# Substitutions in a minibinder against a DUF4188 domain-containing protein

The target was a DUF4188 domain-containing protein from Croceimicrobium.

Target sequence: MYVSVTSFLVKSPWANLLFQMHAMTSFMQARKSKGILKTETFSPFRKVYSTLTHWESKEDMIRFRNSGAHLKAMKASAKMGHGITTGWETETYVNREYALERLHSEKGSLISENVPKNRLVASRPKSI

Starting binder sequence: SMFAAAVTLLIKLTLLQHKVEEDERRGIIGDAEELEEDIDELFNEVLAVAAAPPGEEAARKFSSISSKLSSVVSRYERRRRQ

Predicted structure:
């Protein structure tokens, strides 16, 4: 099983609206993608938006990432803000807190402050 | 129609979030953490419903999001008037 985590810091209110529209279409694509196991979206800090996805294989994730709405989102990303991403092979589902810790360890932090724990609690049932 | 409604909610949420953040920064309202947590959760709910198959359950979840948004707006407006 392959897990992917991405965090994105939006640079303005207009960029946030554009980002959320791209995030919506990308999430719609991810849900229909071959090998998708679980999708989560959350906001670990103000202006920071994160996605945590689990896939049957890395190949399935890469196919999703490099096509359709997600490809369009990646091409637009520089005008919306700054993103960091990582992924790894896992035997078990990974929670938001661990995924963010690993992402920040590998790629640095988007903000200088610690992520509030109340923002890492899953607040809705998963749709997949 | 469901997609257009989702986009409308994303616009409303973005504008509300901006207003809340500016008012907090200017001291017009107090600590906005609770309002922002609710707004962020509503963003996530809109995305989840938009990605779900169309149908009665999706429509019900969409209606629930609209109600929650109205509640957050009311709490924000009450804080602004104090």
């Amino acid at each position: 099983m392959y897990v992917s985590v991405t965090s994105f810091l939006v640079k303005s209110p207009w960029a946030n609206l554009l980002f959320q529209m791209h995030a919506m279409t990308s999430f719609m694509q991810a849900r229909k993608s071959k090998g998708i196991l679980k999708t989560e979206t959350f906001s670990p800090f103000r202006k920071v938006y994160s996605t945590l996805t689990h896939w049957e294989s890395k190949e399935d994730m890469i196919r999703f990432r490099n096509s359709g709405a997600h490809l369009k989102a990646m091409k637009a990303s520089a005008k919306m803000g700054h993103g960091i991403t990582t992924g790894w092979e896992t035997e078990t589902y990974v929670n938001r807190e661990y995924a963010l810790e690993r992402l920040h360890s590998e790629k640095g932090s988007l903000i200088s402050e610690n992520v509030p724990k109340n923002r890492l609690v899953a607040s809705r049932p998963k749709s997949i | 129609s469901m997609f257009a409604a989702a986009v409308t909610l994303l616009i409303k949420l973005t504008l509300l979030q901006h207003k809340v953040e500016e008012d907090e920064r200017r001291g017009i309202i107090g600590d906005a953490e609770e309002l922002e947590e609710d707004i962020d959760e509503l963003f996530n709910e809109v995305l989840a419903v938009a990605a779900a198959p169309p149908g009665e359950e999706a429509a019900r979840k969409f209606s629930s999001i609209s109600s929650k948004l109205s509640s957050v707006v009311s709490r924000y407006e009450r804080r602004r008037r104090q």

All structures and outcomes here came from prediction rather than measurement, and real binding may differ.

## E24W

E24W lowered predicted affinity relative to the starting design, the first incumbent. On binder helix 1, E24 had formed a salt bridge with R46 in a target loop, whereas tryptophan found no stable partner. Removing a negative charge beside the arginine probably explained the decrease.

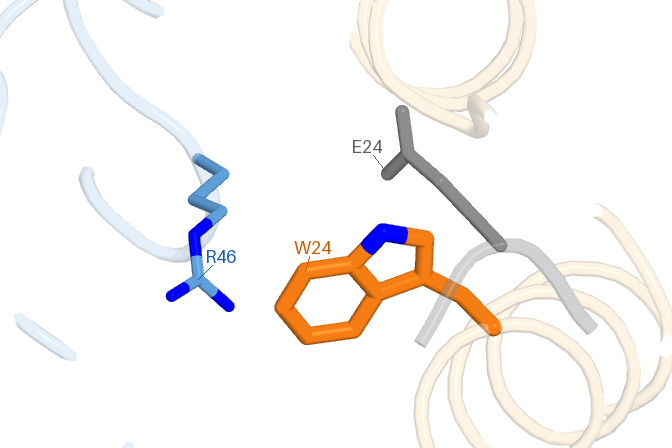
E24W is shown near target R46, with the old side chain in gray, the new one in orange and target residues in blue. The close-ups each come from a single predicted structure, whose polar contacts are dashed; only those that persist from model to model count as bonds in the text.

## L10R

Predicted affinity fell sharply with L10R. The helix 1 leucine had rested against Q20, M21 and M24 on a target helix. Arginine hydrogen-bonded to Q20, including its backbone, but left both methionines. A long, charged side chain was probably hard to accommodate on this largely nonpolar surface.

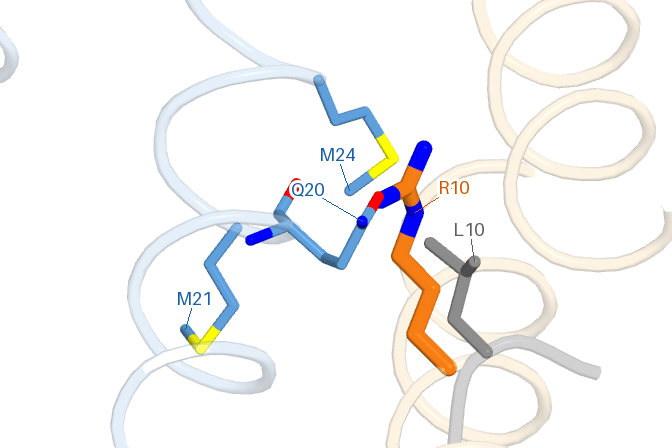
L10R is shown with target Q20, M21 and M24.

## E24F/F43H

The candidate E24F/F43H had lower predicted affinity. Like tryptophan, phenylalanine at binder position 24 gave up the salt bridge to target R46. On helix 2, histidine kept F43's contact with target Q20 and added Y49, although binder Q17 lost its hydrogen bond to that tyrosine. The missing charge could have sufficed, so the histidine's effect remained uncertain.

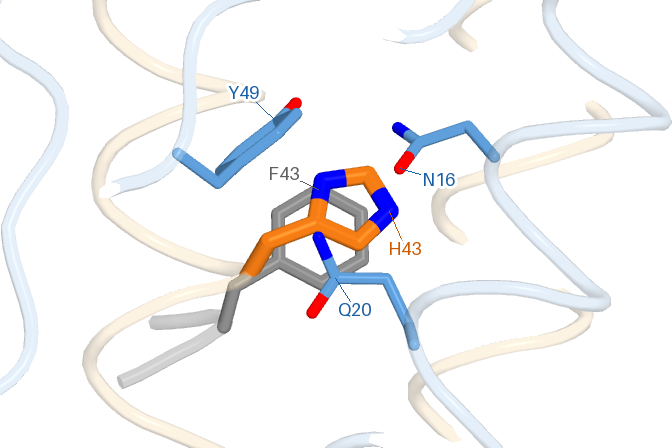
F43H is shown with target N16, Q20 and Y49.

## L47F

L47F brought a large decrease in predicted affinity. On helix 2, L47 had nestled against target A23 and M24. Phenylalanine kept both and reached target T41, but binder F3 lost contact with target M28. The rigid ring may have been too bulky for the helices to sit snugly together.

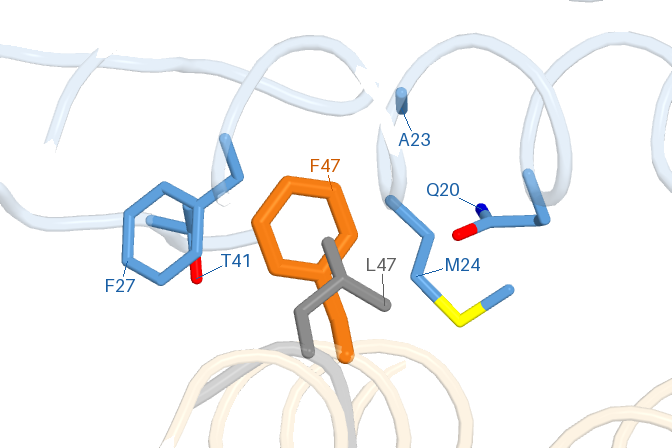
L47F is shown with target Q20, A23, M24, F27 and T41.

## I11L/A52E

Predicted affinity was essentially unchanged by I11L/A52E. Leucine on helix 1 only grazed target L17, which isoleucine had contacted more fully. In a binder loop, A52 had merely brushed target R31, and glutamate found no lasting partner. The salt bridge from binder E33 to target R119 disappeared, as in every candidate so far, so its loss alone seemed to cost little. The starting design remained the incumbent.

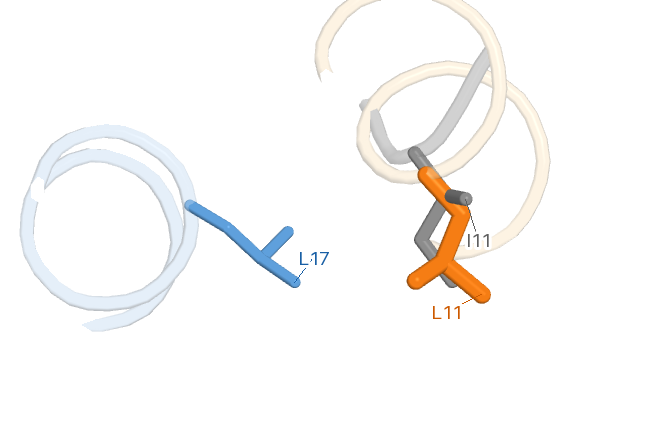
I11L is shown beside target L17.

## F43D

With F43D, predicted affinity was much lower. Aspartate traded the ring's contact with target Q20 for a hydrogen bond to target N16, while binder Q17 lost its bonds to target N16 and Y49. A small, charged group apparently could not fill the ring's place, and it may have competed with the glutamine.

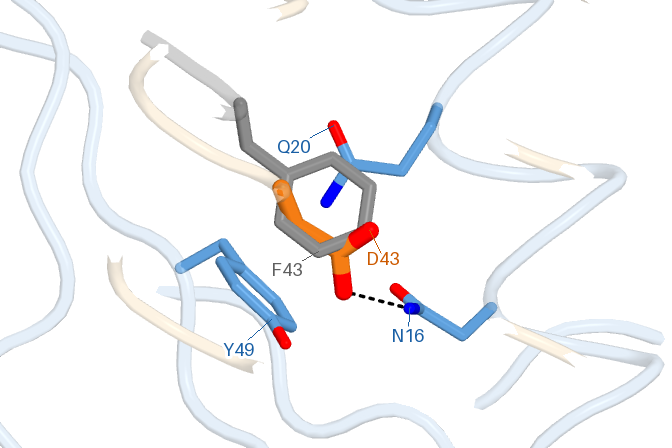
F43D is shown with target N16, Q20 and Y49.

## T14L/H18W

T14L/H18W decreased predicted affinity. On helix 1, leucine preserved threonine's contact with target L17 and added N16, while tryptophan lay against target P13 as histidine had. Farther away, binder A51 lost a backbone hydrogen bond to target R31. These contacts did not clearly explain the decrease.

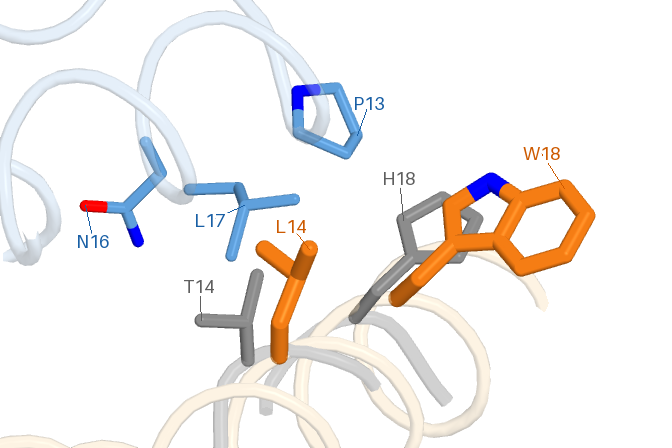
T14L and H18W are shown with target P13, N16 and L17.

## L10F/I11E

Combining L10F/I11E greatly reduced predicted affinity. Phenylalanine retained target Q20 and M24 but lost M21, and glutamate scarcely reached target L17. Hydrogen bonds from binder Q17 to target Y49 and binder D40 to target S43 also vanished. Excess bulk, a charge beside a nonpolar residue, or both may have unsettled the fit.

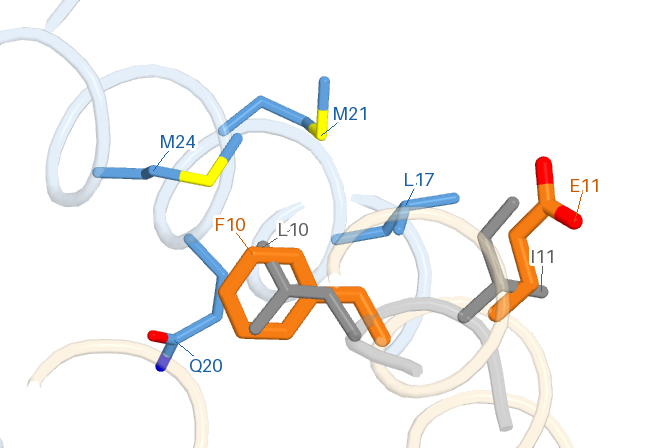
L10F and I11E are shown with target L17, Q20, M21 and M24.

## I11L/E36K

Predicted affinity dropped steeply for I11L/E36K. Leucine maintained the contact with target L17. On helix 2, lysine replaced E36's salt bridge to target R46 with a nearby like charge. Binder E24 also lost its bridge to R46, though binder E21 and D40 formed new ones. Since I11L had been tolerated in another pairing, charge repulsion was the likelier cause.

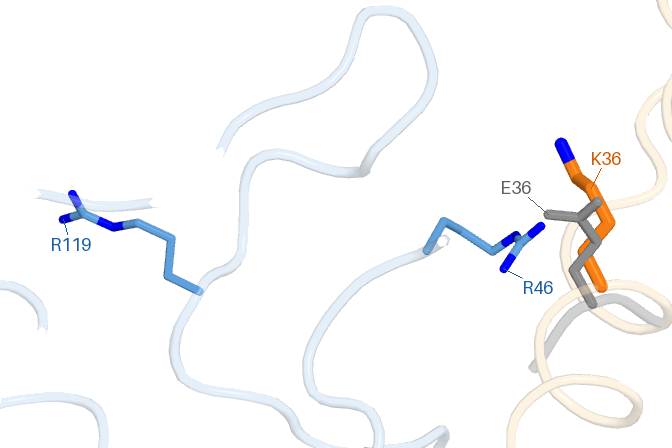
E36K is shown with target R46 and R119.

## Q17T

The Q17T candidate had lower predicted affinity than the incumbent. From helix 1, glutamine had hydrogen-bonded to N16 on a target helix and Y49 on a target strand. Threonine only skimmed target P13. Although still polar, it was probably too short to link the two partners.

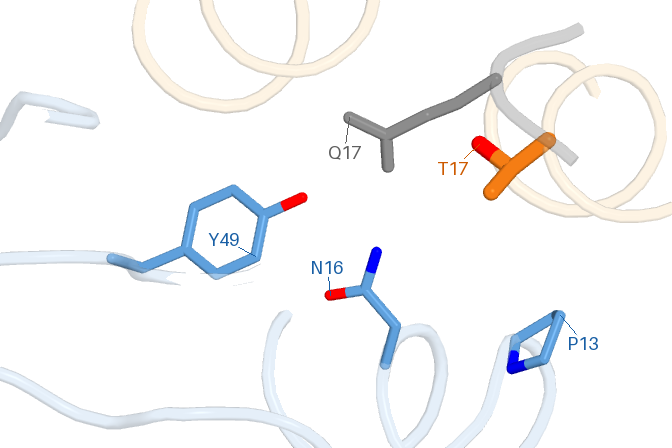
Q17T is shown with target P13, N16 and Y49.

## Q17Y/N44E

Predicted affinity decreased with Q17Y/N44E. Tyrosine lay loosely near target N16, R46, K47 and Y49 without reproducing glutamine's hydrogen bonds. On helix 2, glutamate stayed against target T41 and F42 but lost asparagine's hydrogen bond to T41. Both substitutions removed an amide that could donate and accept such bonds, and either could have contributed.

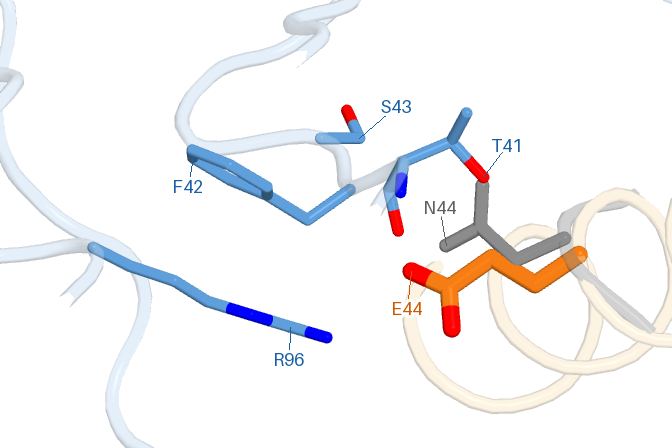
N44E is shown with target T41, F42, S43 and R96.

## F43S

F43S made predicted affinity much lower. Serine had no persistent contact where the ring had met target Q20, and the binder shifted on the target. Binder Q17 lost its hydrogen bond to target N16, and binder D40 lost its bond to target S43. Together with F43D, this suggested that a large side chain here steadied the surrounding polar contacts.

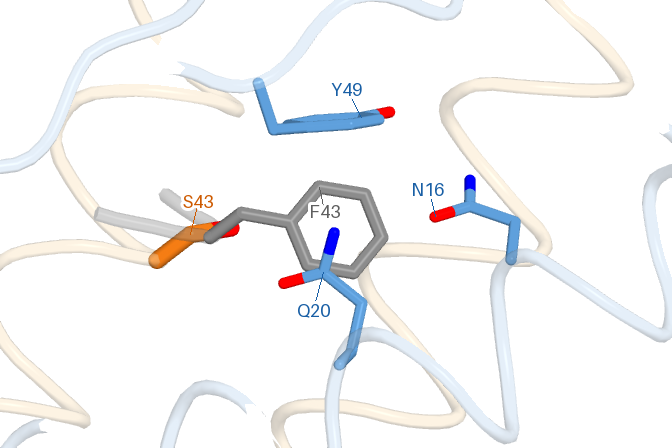
F43S is shown with target N16, Q20 and Y49.

## L10D/E37D

For L10D/E37D, predicted affinity decreased greatly, and the binder could not be placed reliably. Previously, L10 had faced target Q20, M21 and M24, and E37 on helix 2 had hydrogen-bonded to target N118. A charge among the methionines was a plausible cause, as with L10R, but the shortening at position 37 could not be excluded.

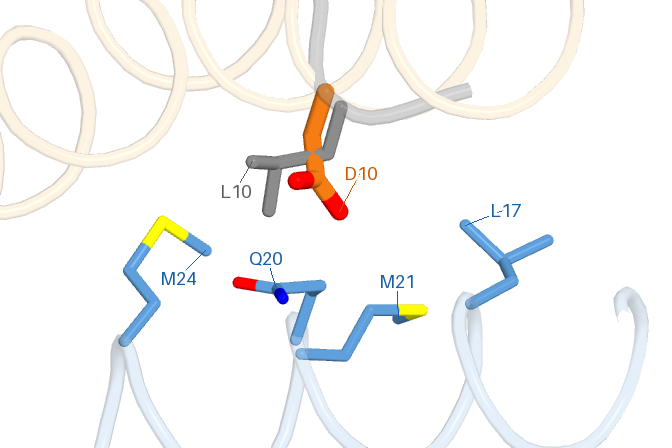
L10D is shown with target L17, Q20, M21 and M24, with the candidate overlaid on the incumbent's pose.

## E21R

E21R left predicted affinity about the same, and the incumbent stayed. The helix 1 glutamate had only just reached K47 in a target loop. Arginine leaned against that lysine despite their like charges. Perhaps these flexible side chains were exposed enough for water to soften the repulsion.

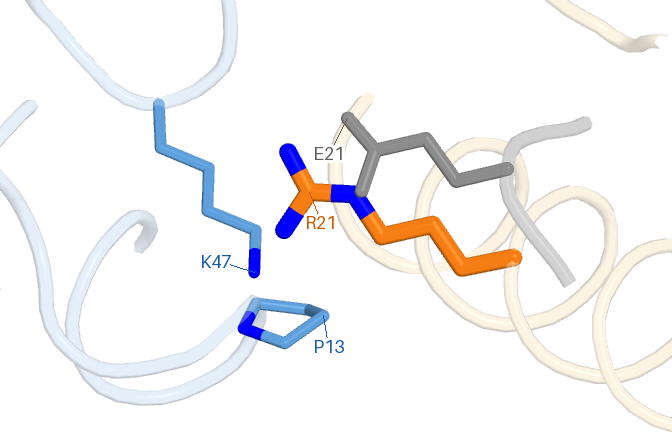
E21R is shown with target P13 and K47.

## M2E/V7A

M2E/V7A increased predicted affinity and became the incumbent. At the start of helix 1, methionine had lacked a regular partner, whereas glutamate lay against target M28 and formed a salt bridge with target R31. Alanine kept valine's contact with target M21. Binder A50 took over from A51 in making a backbone hydrogen bond to R31 and gained contact with M28, which binder F3 lost. The new charge pair, the smaller residue at position 7, or both may have helped.

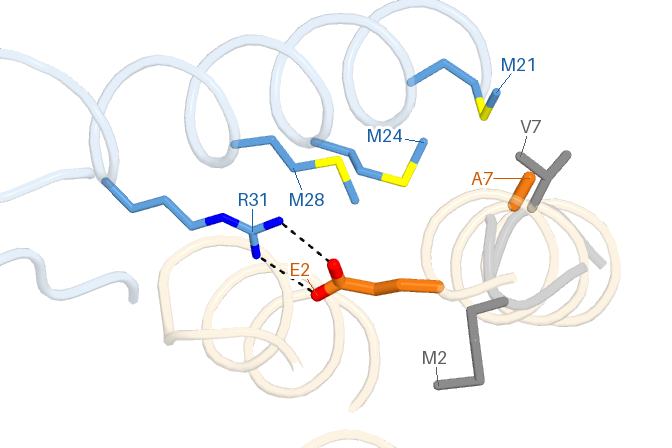
M2E and V7A are shown with target M21, M24, M28 and R31.

## A50V

Predicted affinity was higher again when A50V was added to M2E/V7A, and this candidate became the incumbent. Near the end of helix 2, valine kept alanine's contact with target M28 and backbone hydrogen bond to target R31, while also reaching target M24 and F27. Binder F3 regained M28, and binder P54 settled against R31. The two extra methyl groups probably filled spare room on this hydrophobic face.

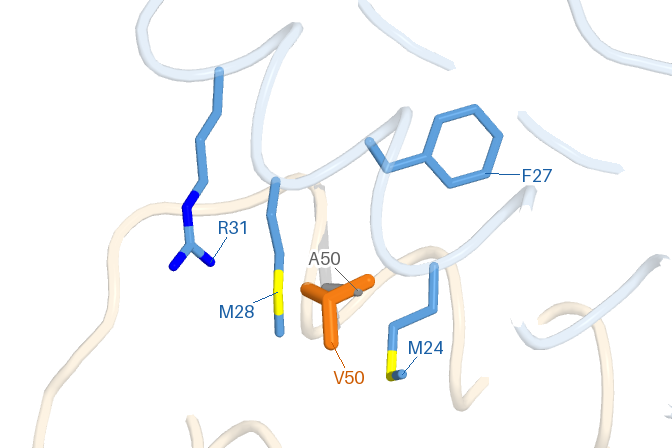
A50V is shown with target M24, F27, M28 and R31.

## L10A

On the M2E/V7A/A50V incumbent, L10A made little difference to predicted affinity and was not retained. Leucine had met target Q20, M21 and M24, while alanine made only glancing contact with target L17 and M24. Leucine's contacts thus seemed dispensable in this background, suggesting that earlier substitutions here had suffered from the charge or bulk they introduced.

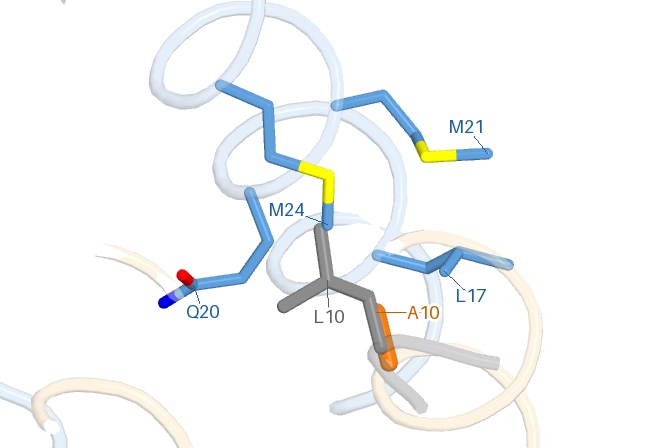
L10A is shown with target L17, Q20, M21 and M24.

## Q17Y/L47F

Q17Y/L47F gave far lower predicted affinity than the incumbent. Tyrosine again forfeited the hydrogen bonds to target N16 and Y49, hovering near target R46, K47, Y49 and K126. Phenylalanine kept leucine's contacts with target A23 and F27 and gained Q20 and T41, but lost M24. The result agreed with the large decrease from L47F alone, although tyrosine may have contributed too.

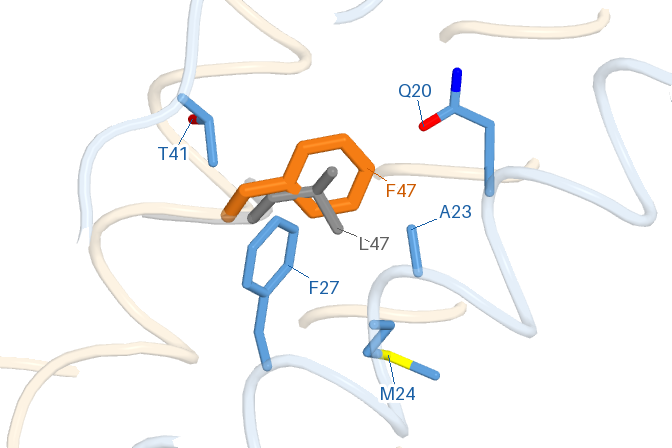
L47F is shown with target Q20, A23, M24, F27 and T41.

## The resulting design

The best design carried M2E/V7A/A50V. Its predicted affinity was higher than that of the starting binder, and its interface was modelled with confidence.

Final binder sequence: SEFAAAATLLIKLTLLQHKVEEDERRGIIGDAEELEEDIDELFNEVLAVVAAPPGEEAARKFSSISSKLSSVVSRYERRRRQ

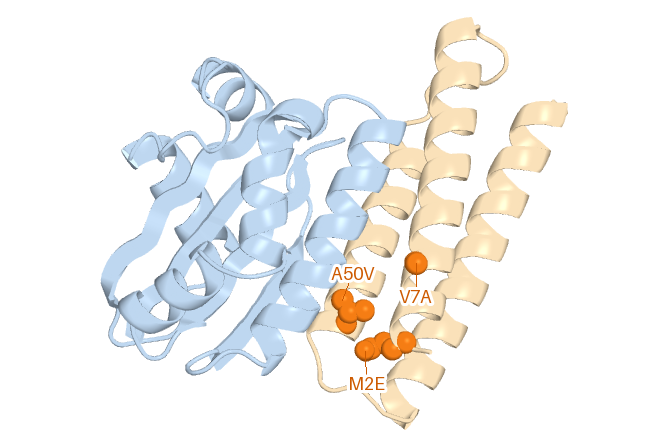
The final complex is shown with the target in pale blue, the binder in pale orange and the substituted side chains as orange spheres.

## What the predictions favored

Along the target helix bearing M21, A23, M24, F27 and M28, the predictions favored nonpolar side chains of well-matched size. Binder F3, A6, A7, L10, L47 and V50 covered this face. Valine was preferred to alanine at position 50, and leucine to phenylalanine at 47. Position 10 accepted leucine or alanine, whereas candidates with a charge or an aromatic ring there had much lower predicted affinity.

Near target Q20 and Y49, the predictions favored a large ring at binder position 43 over small polar groups, with glutamine at 17 to link target N16 and Y49. Binder N44 supplied hydrogen bonding around target T41, though its contribution was never isolated.

Around the target's arginines, the predictions favored acidic partners: binder E24 and E36 for R46, and possibly E2 for R31, which arrived together with A7. The substitutions to avoid were those that removed or reversed the negative charge beside R46, shrank F43, disrupted Q17's hydrogen bonds, or put charge or excess bulk at binder positions 10 and 47.